Student: Which surface of the target, a YdhG-like domain-containing protein, does this 76-residue minibinder cover?

Target: MTIKTLDEHLETIPNADNRARMVDVLDWVSCKFPELEPRIAWNQPMSTHHGTYIIGFSAASKHMAMAPERATMIRFEQIMRERGTDFGKMFARQPWNKPFDYELLDTFIQHQLAEKQDISPFWRPQS

Starting binder: VSLSSSSSSARRRAVAREFREVFRQLRRKYEARGEKQKLADLDLAAHFVENYTEGGEYNPDMESIIRQLRALLARP

Folding the sequences together gives this model.
Amino acid sequence: MTIKTLDEHLETIPNADNRARMVDVLDWVSCKFPELEPRIAWNQPMSTHHGTYIIGFSAASKHMAMAPERATMIRFEQIMRERGTDFGKMFARQPWNKPFDYELLDTFIQHQLAEKQDISPFWRPQS
Amino acid sequence: VSLSSSSSSARRRAVAREFREVFRQLRRKYEARGEKQKLADLDLAAHFVENYTEGGEYNPDMESIIRQLRALLARP
């Protein structure tokens, strides 16, 4: 019922190739950004830094999604449009049947880290 | 076996309405008590549910999140 581990989250993804994709993406984050602390919250995997939210992930039947914060989504909206990224206000969706956009993920995480360098609250302050 | 179609739009709207209802009540409760960490956790739940409410495909985890929030609301 309550998902506390990555393995439990992965078991909610019925397609084995899609599970492997989620693992590959999360492993890539850990390797590229070893300073990030992985955790599970609300049954979703995420990465934090010094107790602040950096990026979270979710899965659906046709895509996974990566979610920085609203301000970062706004900052890179033009880039996402140019790349043909399917996005909403809070999520950049990555179809399982297309290559994962690791450049965009890298851009989100680097921007989140730069903007939250000395911030204590879990979310970025709204001005 | 082909499943009978369910209206994903209607289900999505019902999930969104239920989430907003529970979210609003919990937020009022935690604000009244000064529960800063619980407010941050609640906002995180909203963050993850938004993919579905913005038109992403149905995810059974959304019902689990709402169920967890209802259980939290029922606590004294």
């Amino acid at each position: 019922m309550t998902i506390k581990t990555l393995d439990e989250h992965l078991e909610t993804i019925p397609n084995a190739d899609n599970r492997a994709r989620m693992v590959d993406v999360l492993d890539w984050v850990s390797c590229k950004f070893p300073e990030l602390e992985p955790r599970i919250a609300w049954n979703q995997p995420m990465s934090t830094h010094h107790g602040t939210y950096i990026i979270g992930f979710s899965a659906a039947s046709k895509h996974m999604a990566m979610a920085p914060e609203r301000a970062t989504m706004i900052r890179f909206e033009q880039i996402m449009r140019e790349r043909g990224t399917d996005f909403g206000k809070m999520f950049a969706r990555q179809p399982w049947n297309k290559p994962f956009d690791y450049e965009l993920l890298d851009t989100f995480i680097q921007h989140q880290l730069a903007e939250k360098q000395d911030i204590s609250p879990f979310w970025r302050p709204q001005s | 076996v082909s499943l009978s179609s369910s209206s994903s739009s209607a289900r999505r709207r019902a999930v969104a309405r239920e989430f907003r209802e529970v979210f609003r009540q919990l937020r009022r409760k935690y604000e009244a008590r000064g529960e800063k960490q619980k407010l941050a956790d609640l906002d995180l739940a909203a963050h993850f549910v938004e993919n579905y409410t913005e038109g992403g495909e149905y995810n059974p985890d959304m019902e689990s999140i709402i169920r967890q929030l209802r259980a939290l609301l029922a606590r004294p």

Tutor: It covers strands bearing the target's Q44, M46, Y53 and R93, and loops bearing the aromatic W42, F91, F122 and W123. The binder's second helix lies across them, helped by the following loop and third helix. All structures and outcomes here are computed predictions, with no binding measured. Each mutant is compared with the parent, the best design so far.

Student: How does V15A look for binding?

Tutor: Unremarkable, with predicted binding about the same. Neither valine nor alanine makes steady contact with the target from this spot in the first helix. The parent keeps valine.

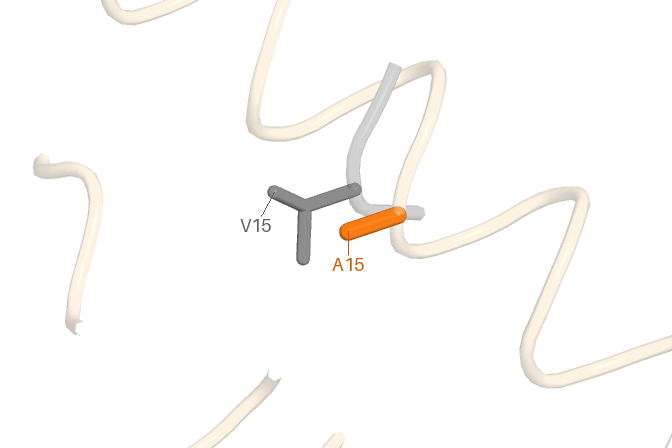
V15A, with no target residue near enough to draw; close-ups show old side chains in gray, new ones in orange and target residues in blue. Only one of the repeated predictions is pictured each time, with dashes for its possible hydrogen bonds; the text goes by what most predictions agree on, which may be fewer bonds.

Student: Should I expect L69M to leave binding intact, or change it?

Tutor: Expect it to stay intact. Leucine in the third helix rests against the target's W42, and methionine, similarly nonpolar, does too. A salt bridge appears between binder D41 and target R39, and binder L42 meets target W42, but without clear benefit, so leucine stays.

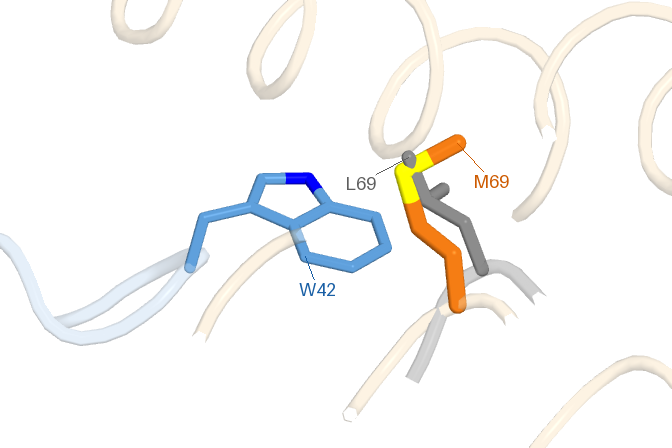
L69M beside the target's W42.

Student: Would you expect L44T to loosen the binder's hold?

Tutor: Yes, the predicted hold loosens. From the second helix, L44 nestles among the target's A41, W42, M46, Y53, F122 and W123. The mutant cannot be placed reliably, so its contacts are unknown, but threonine is probably too short and polar for this hydrophobic pocket.

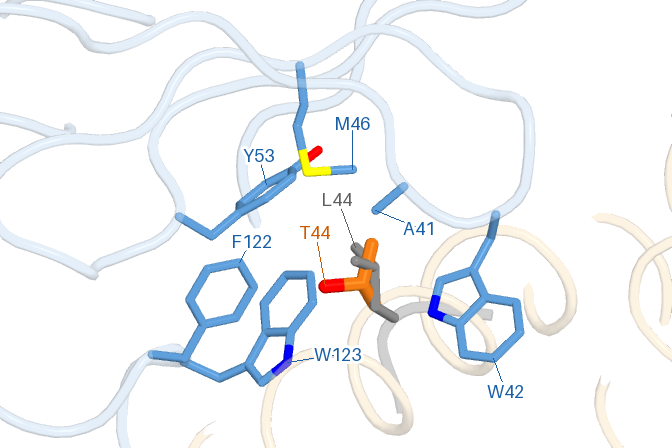
L44T among the target's A41, W42, M46, Y53, F122 and W123.

Student: Does A40S/L44F/H47Q/N59D bind less well than the parent?

Tutor: Yes, less well in the prediction, with no dependable pose. Besides altering the pocket leucine, it replaces H47, which hydrogen-bonds to target Y53, and A40 and N59, which bond to target W123 and A59. No single substitution can be blamed.

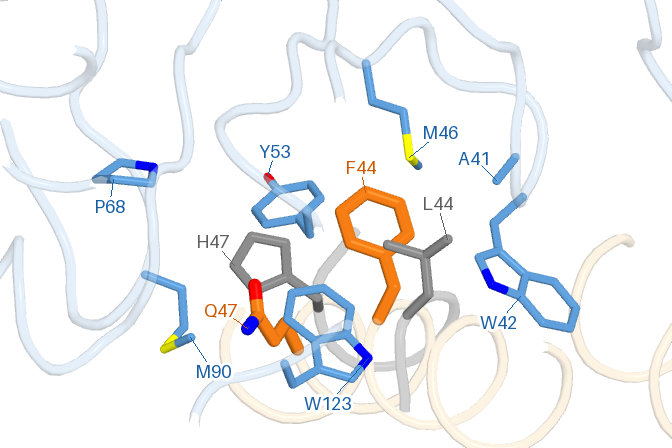
L44F and H47Q with target residues including W42, M46, Y53, M90 and W123.

Student: How does K36R/N51E/Y52W/T53L look?

Tutor: Promising: predicted binding improves, and this becomes the parent. All four lie in the second helix. W52 leans on target Q44, where tyrosine had no steady contact. E51 still touches target F91 but lacks asparagine's hydrogen bond to target R93, while R36 and L53 make no lasting contact. The broader tryptophan ring may help, though its effect is not isolated.

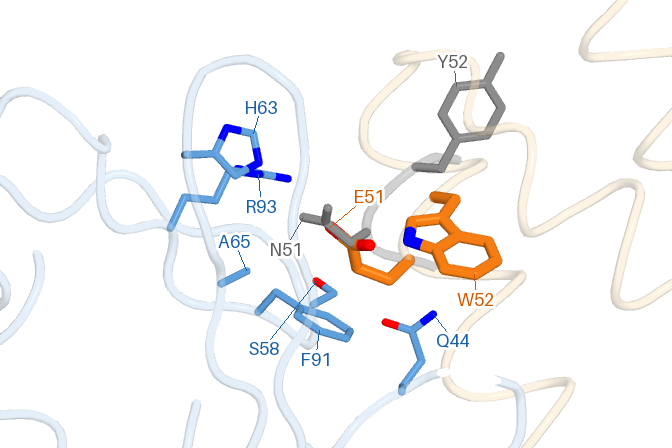
N51E and Y52W with target residues including Q44, F91 and R93.

Student: Should I expect D43M/E57K/L69Y/A71S to preserve binding, or change it?

Tutor: Change it, much for the worse, the prediction says, leaving the placement uncertain. In the parent, D43 and L69 touch the target's W123 and W42, and E57, in the loop, hydrogen-bonds to target S61. Reversing that loop charge could hurt, but so could the accompanying substitutions.

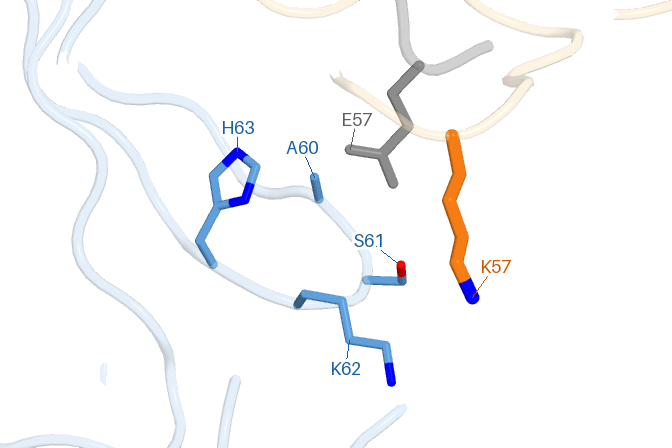
E57K near the target's A60, S61, K62 and H63.

Student: Would you expect D41H/L44A/E54F/A71V to weaken the hold?

Tutor: Yes, the modelled hold weakens greatly, and no convincing pose emerges. The parent's D41 makes a backbone hydrogen bond to target W42, and E54 only grazes target K89. Alanine at 44 would leave much of the pocket empty, a plausible cause, though the others may contribute.

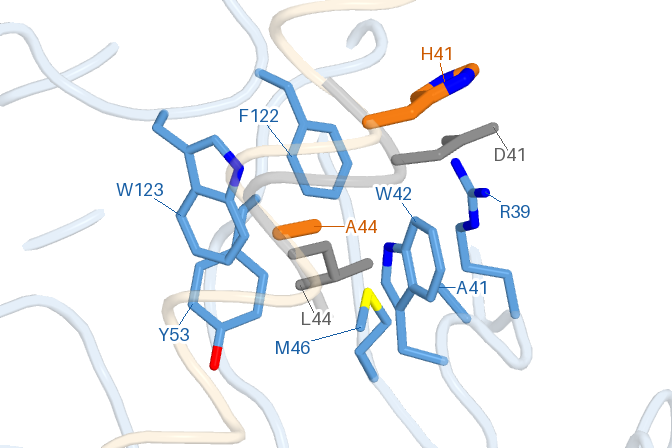
L44A and D41H with target residues including R39, W42, M46 and Y53.

Student: Does L44I/F48V/E57K/L72F bind less well than the parent?

Tutor: Yes, far less well by prediction, with its position unresolved. The parent's F48 lies against the target's Q44, M46 and F91, and L72 just brushes target W42. Valine would cover less surface, and both it and isoleucine branch near the backbone, which suits helices less. E57K is also present again, so the cause stays open.

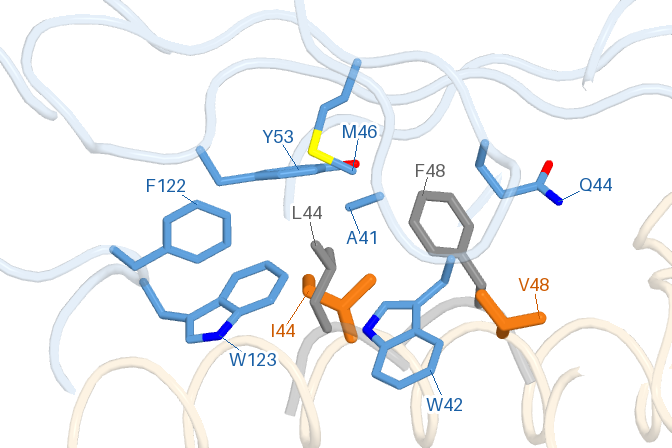
L44I and F48V, laid onto the parent's pose, with target residues including W42, Q44, M46 and Y53.

Student: How does E57N look for binding?

Tutor: Poor; predicted binding deteriorates. Glutamate hydrogen-bonds to both the side chain and backbone of target S61. The mutant has no trustworthy pose, but asparagine is shorter and neutral, so I infer that reach or negative charge matters here.

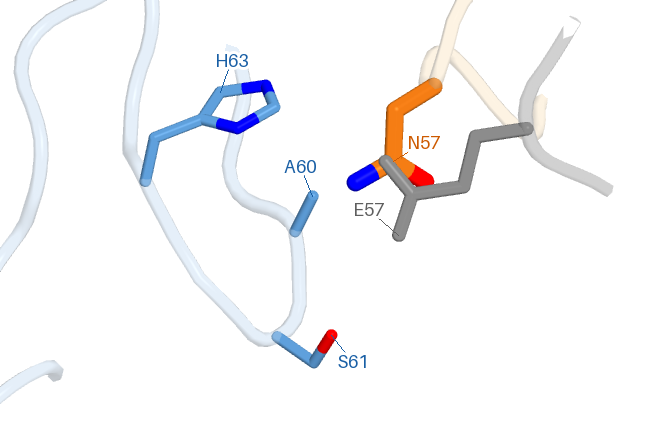
E57N near the target's A60, S61 and H63.

Student: Should I expect S7E to leave binding intact, or alter it?

Tutor: Leave it intact, as modelled. Neither residue engages the target from the first helix. Hydrogen bonds appear elsewhere, from binder E51 and S64 to target S58 and M1, but bring no clear advantage, and serine stays.

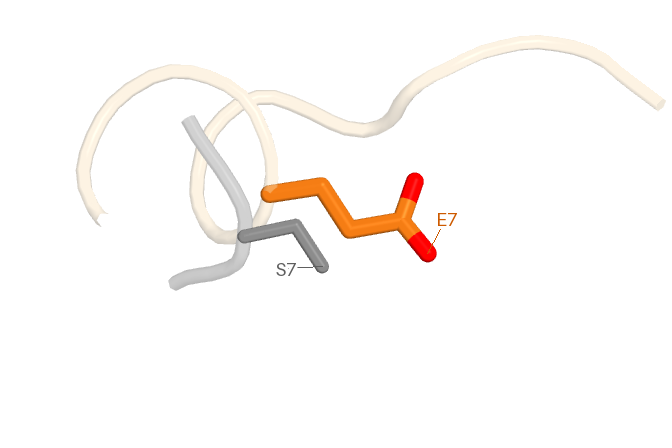
S7E, with the parent laid onto the new pose and no target residue near enough to draw.

Student: Would you expect F48Q/E51N/E57V/N59D to loosen the hold?

Tutor: Yes, the computed hold loosens sharply, with no reliable placement. Glutamine puts a polar group where F48 meets target M46 and F91, and valine's side chain cannot hydrogen-bond to target S61. Either could be costly, as could disturbing E51 against target F91 or N59's faint contact with target A59.

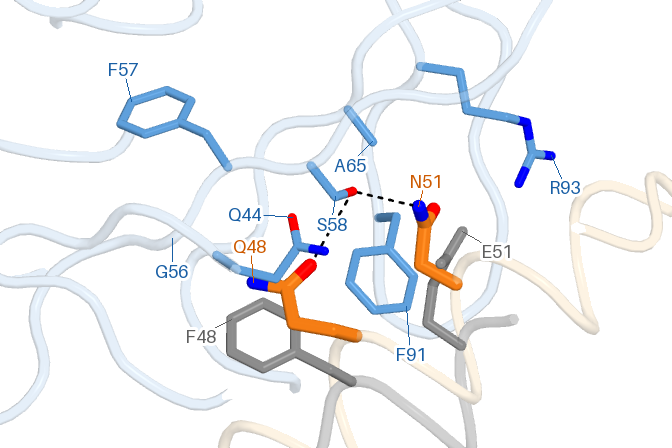
F48Q and E51N with target residues including Q44, S58, F91 and R93.

Student: Does the Y58W mutant bind less well than the parent?

Tutor: No, it is predicted to bind far better, and becomes the parent. The contacts don't explain this, since neither ring at this loop position steadily touches the target. Binder D41 gains a salt bridge to target R39, but that also appears with L69M, without benefit. Tryptophan might brace the binder's own loop, though that is conjecture.

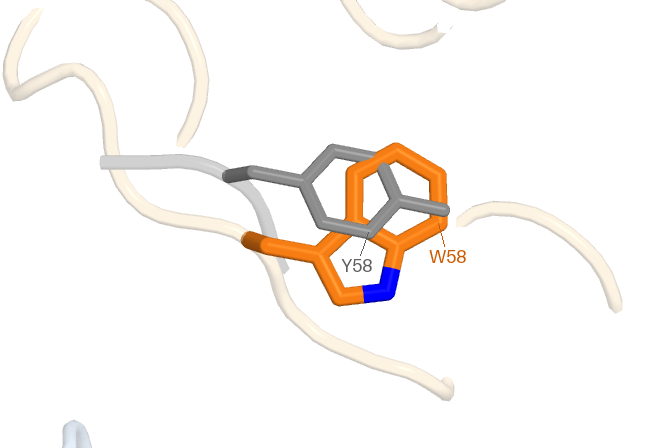
Y58W, with no target residue near enough to draw.

Student: How does A45S look?

Tutor: Poor; predicted binding deteriorates greatly. Serine touches target W42 from the second helix, just as alanine does, but the binder shifts. Its F48 loses target S58, and its E51 loses target K89 and M90. Perhaps the added hydroxyl fits badly in a snug, nonpolar contact with the ring.

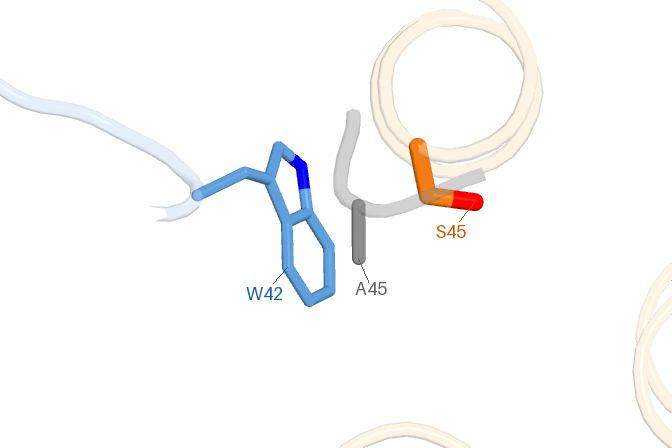
A45S beside the target's W42.

Student: Should I expect A40V/D43N/A45S/I65V to leave binding intact, or change it?

Tutor: Expect a large change for the worse. The substituted positions keep their contacts with the target's W42, F122 and W123, and V40 adds packing against W123, yet binder E51 again loses target K89 and M90. A45S is damaging alone and may be enough to account for this, so the others can't be judged.

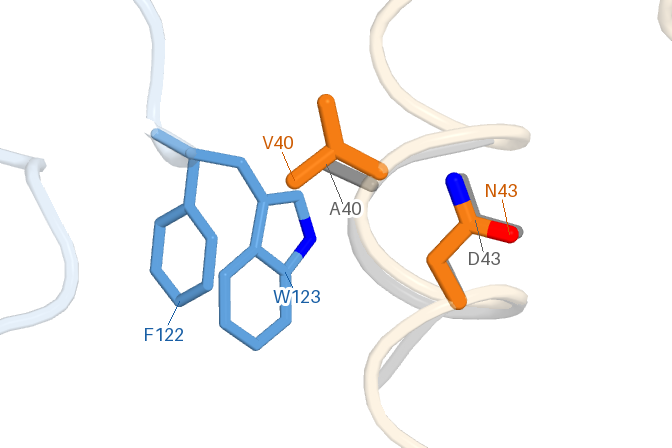
A40V and D43N beside the target's F122 and W123.

Student: Would you expect H47W to loosen the binder's grip?

Tutor: Yes, the predicted grip is much looser. Histidine, in the second helix, hydrogen-bonds to target Y53 and lies against target M90 and W123; tryptophan retains only M90. The binder shifts, gaining hydrogen bonds to target N43 but losing A40's bond to target W123 and L44's contact with target F122. The larger ring probably doesn't fit histidine's niche.

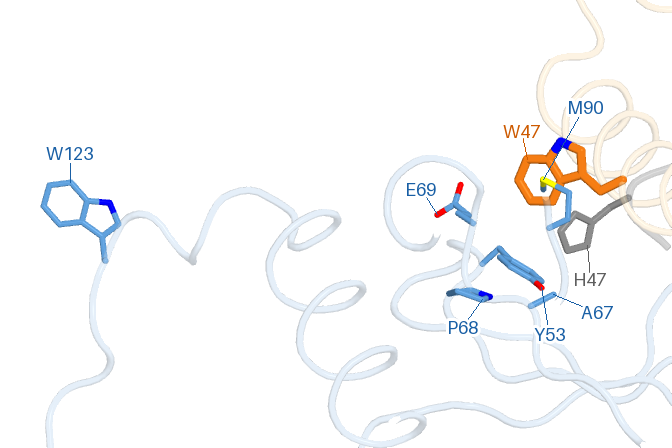
H47W with target residues including Y53, M90 and W123.

Student: Does L44F alone bind less well than the parent?

Tutor: Yes, far less well as computed. Leucine fits among the target's W42, M46, Y53, F122 and W123, whereas phenylalanine yields no credible pose. Taken with threonine, and the mixed mutants carrying alanine or isoleucine, this suggests that the pocket selects for leucine's size and shape as well as its hydrophobicity.

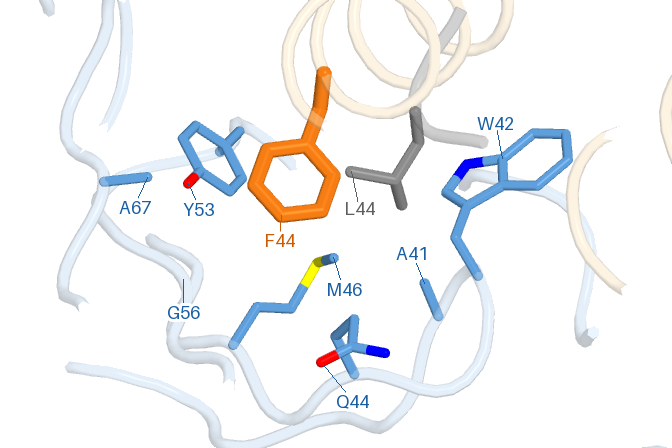
L44F with target residues including W42, Q44, M46 and Y53.

Student: How does G55I look for binding?

Tutor: Promising: modelled binding improves, and the substitution is kept. Glycine, near the end of the second helix, has no steady contact, while isoleucine rests against target R93, possibly along its nonpolar stem. Binder E54 also gains a salt bridge to R93, a hydrogen bond to target K89's backbone and contact with target G88. The F48 and E51 contacts lost with A45S vanish here too, so their loss alone is unlikely to explain that earlier setback.

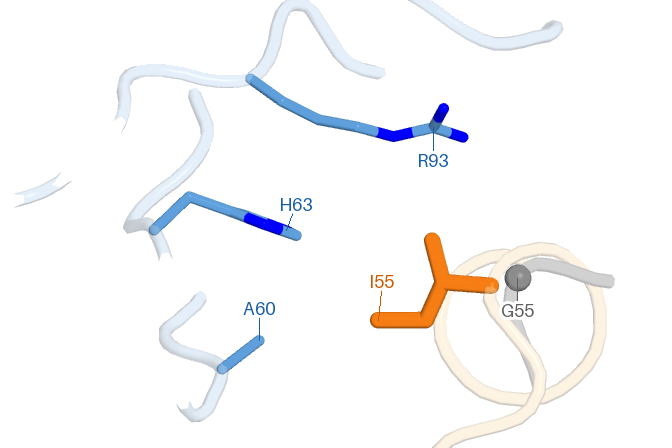
G55I near the target's A60, H63 and R93.

Student: Which design is best overall?

Tutor: The one carrying K36R/N51E/Y52W/T53L/G55I/Y58W. It is predicted to bind far better than the starting binder, with a confidently modelled interface.

Final binder: VSLSSSSSSARRRAVAREFREVFRQLRRKYEARGERQKLADLDLAAHFVEEWLEIGEWNPDMESIIRQLRALLARP

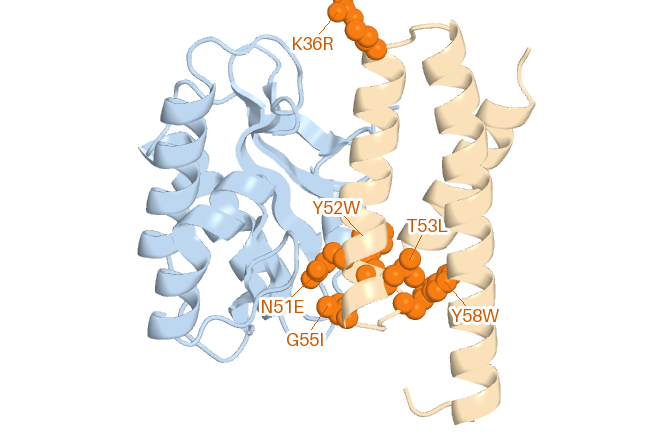
The final complex, with the target pale blue, the binder pale orange and side chains that differ from the start as orange spheres.

Student: What does this target want from a binder?

Tutor: The predictions favor a closely fitted second helix, with leucine at 44 in the hydrophobic pocket, small nonpolar alanine at 45 against target W42, and histidine at 47 bonding to target Y53. Binder F48 covers target M46 and F91, although it is only ever changed alongside other residues. In the third helix, I65 and L69 flank target W42, and methionine also serves at 69.

Around that core, they favor glutamate at 57 reaching target S61, isoleucine at 55 against target R93, and tryptophan at 58, for unclear reasons. In the final model, binder E51 and E54 both pair with R93's positive charge and W52 meets target Q44, though E51 and W52 are supported only as part of a group.

They argue against a smaller polar or bulkier aromatic residue at 44, serine at 45, tryptophan at 47 and asparagine at 57, while the substitutions in the first helix make little difference.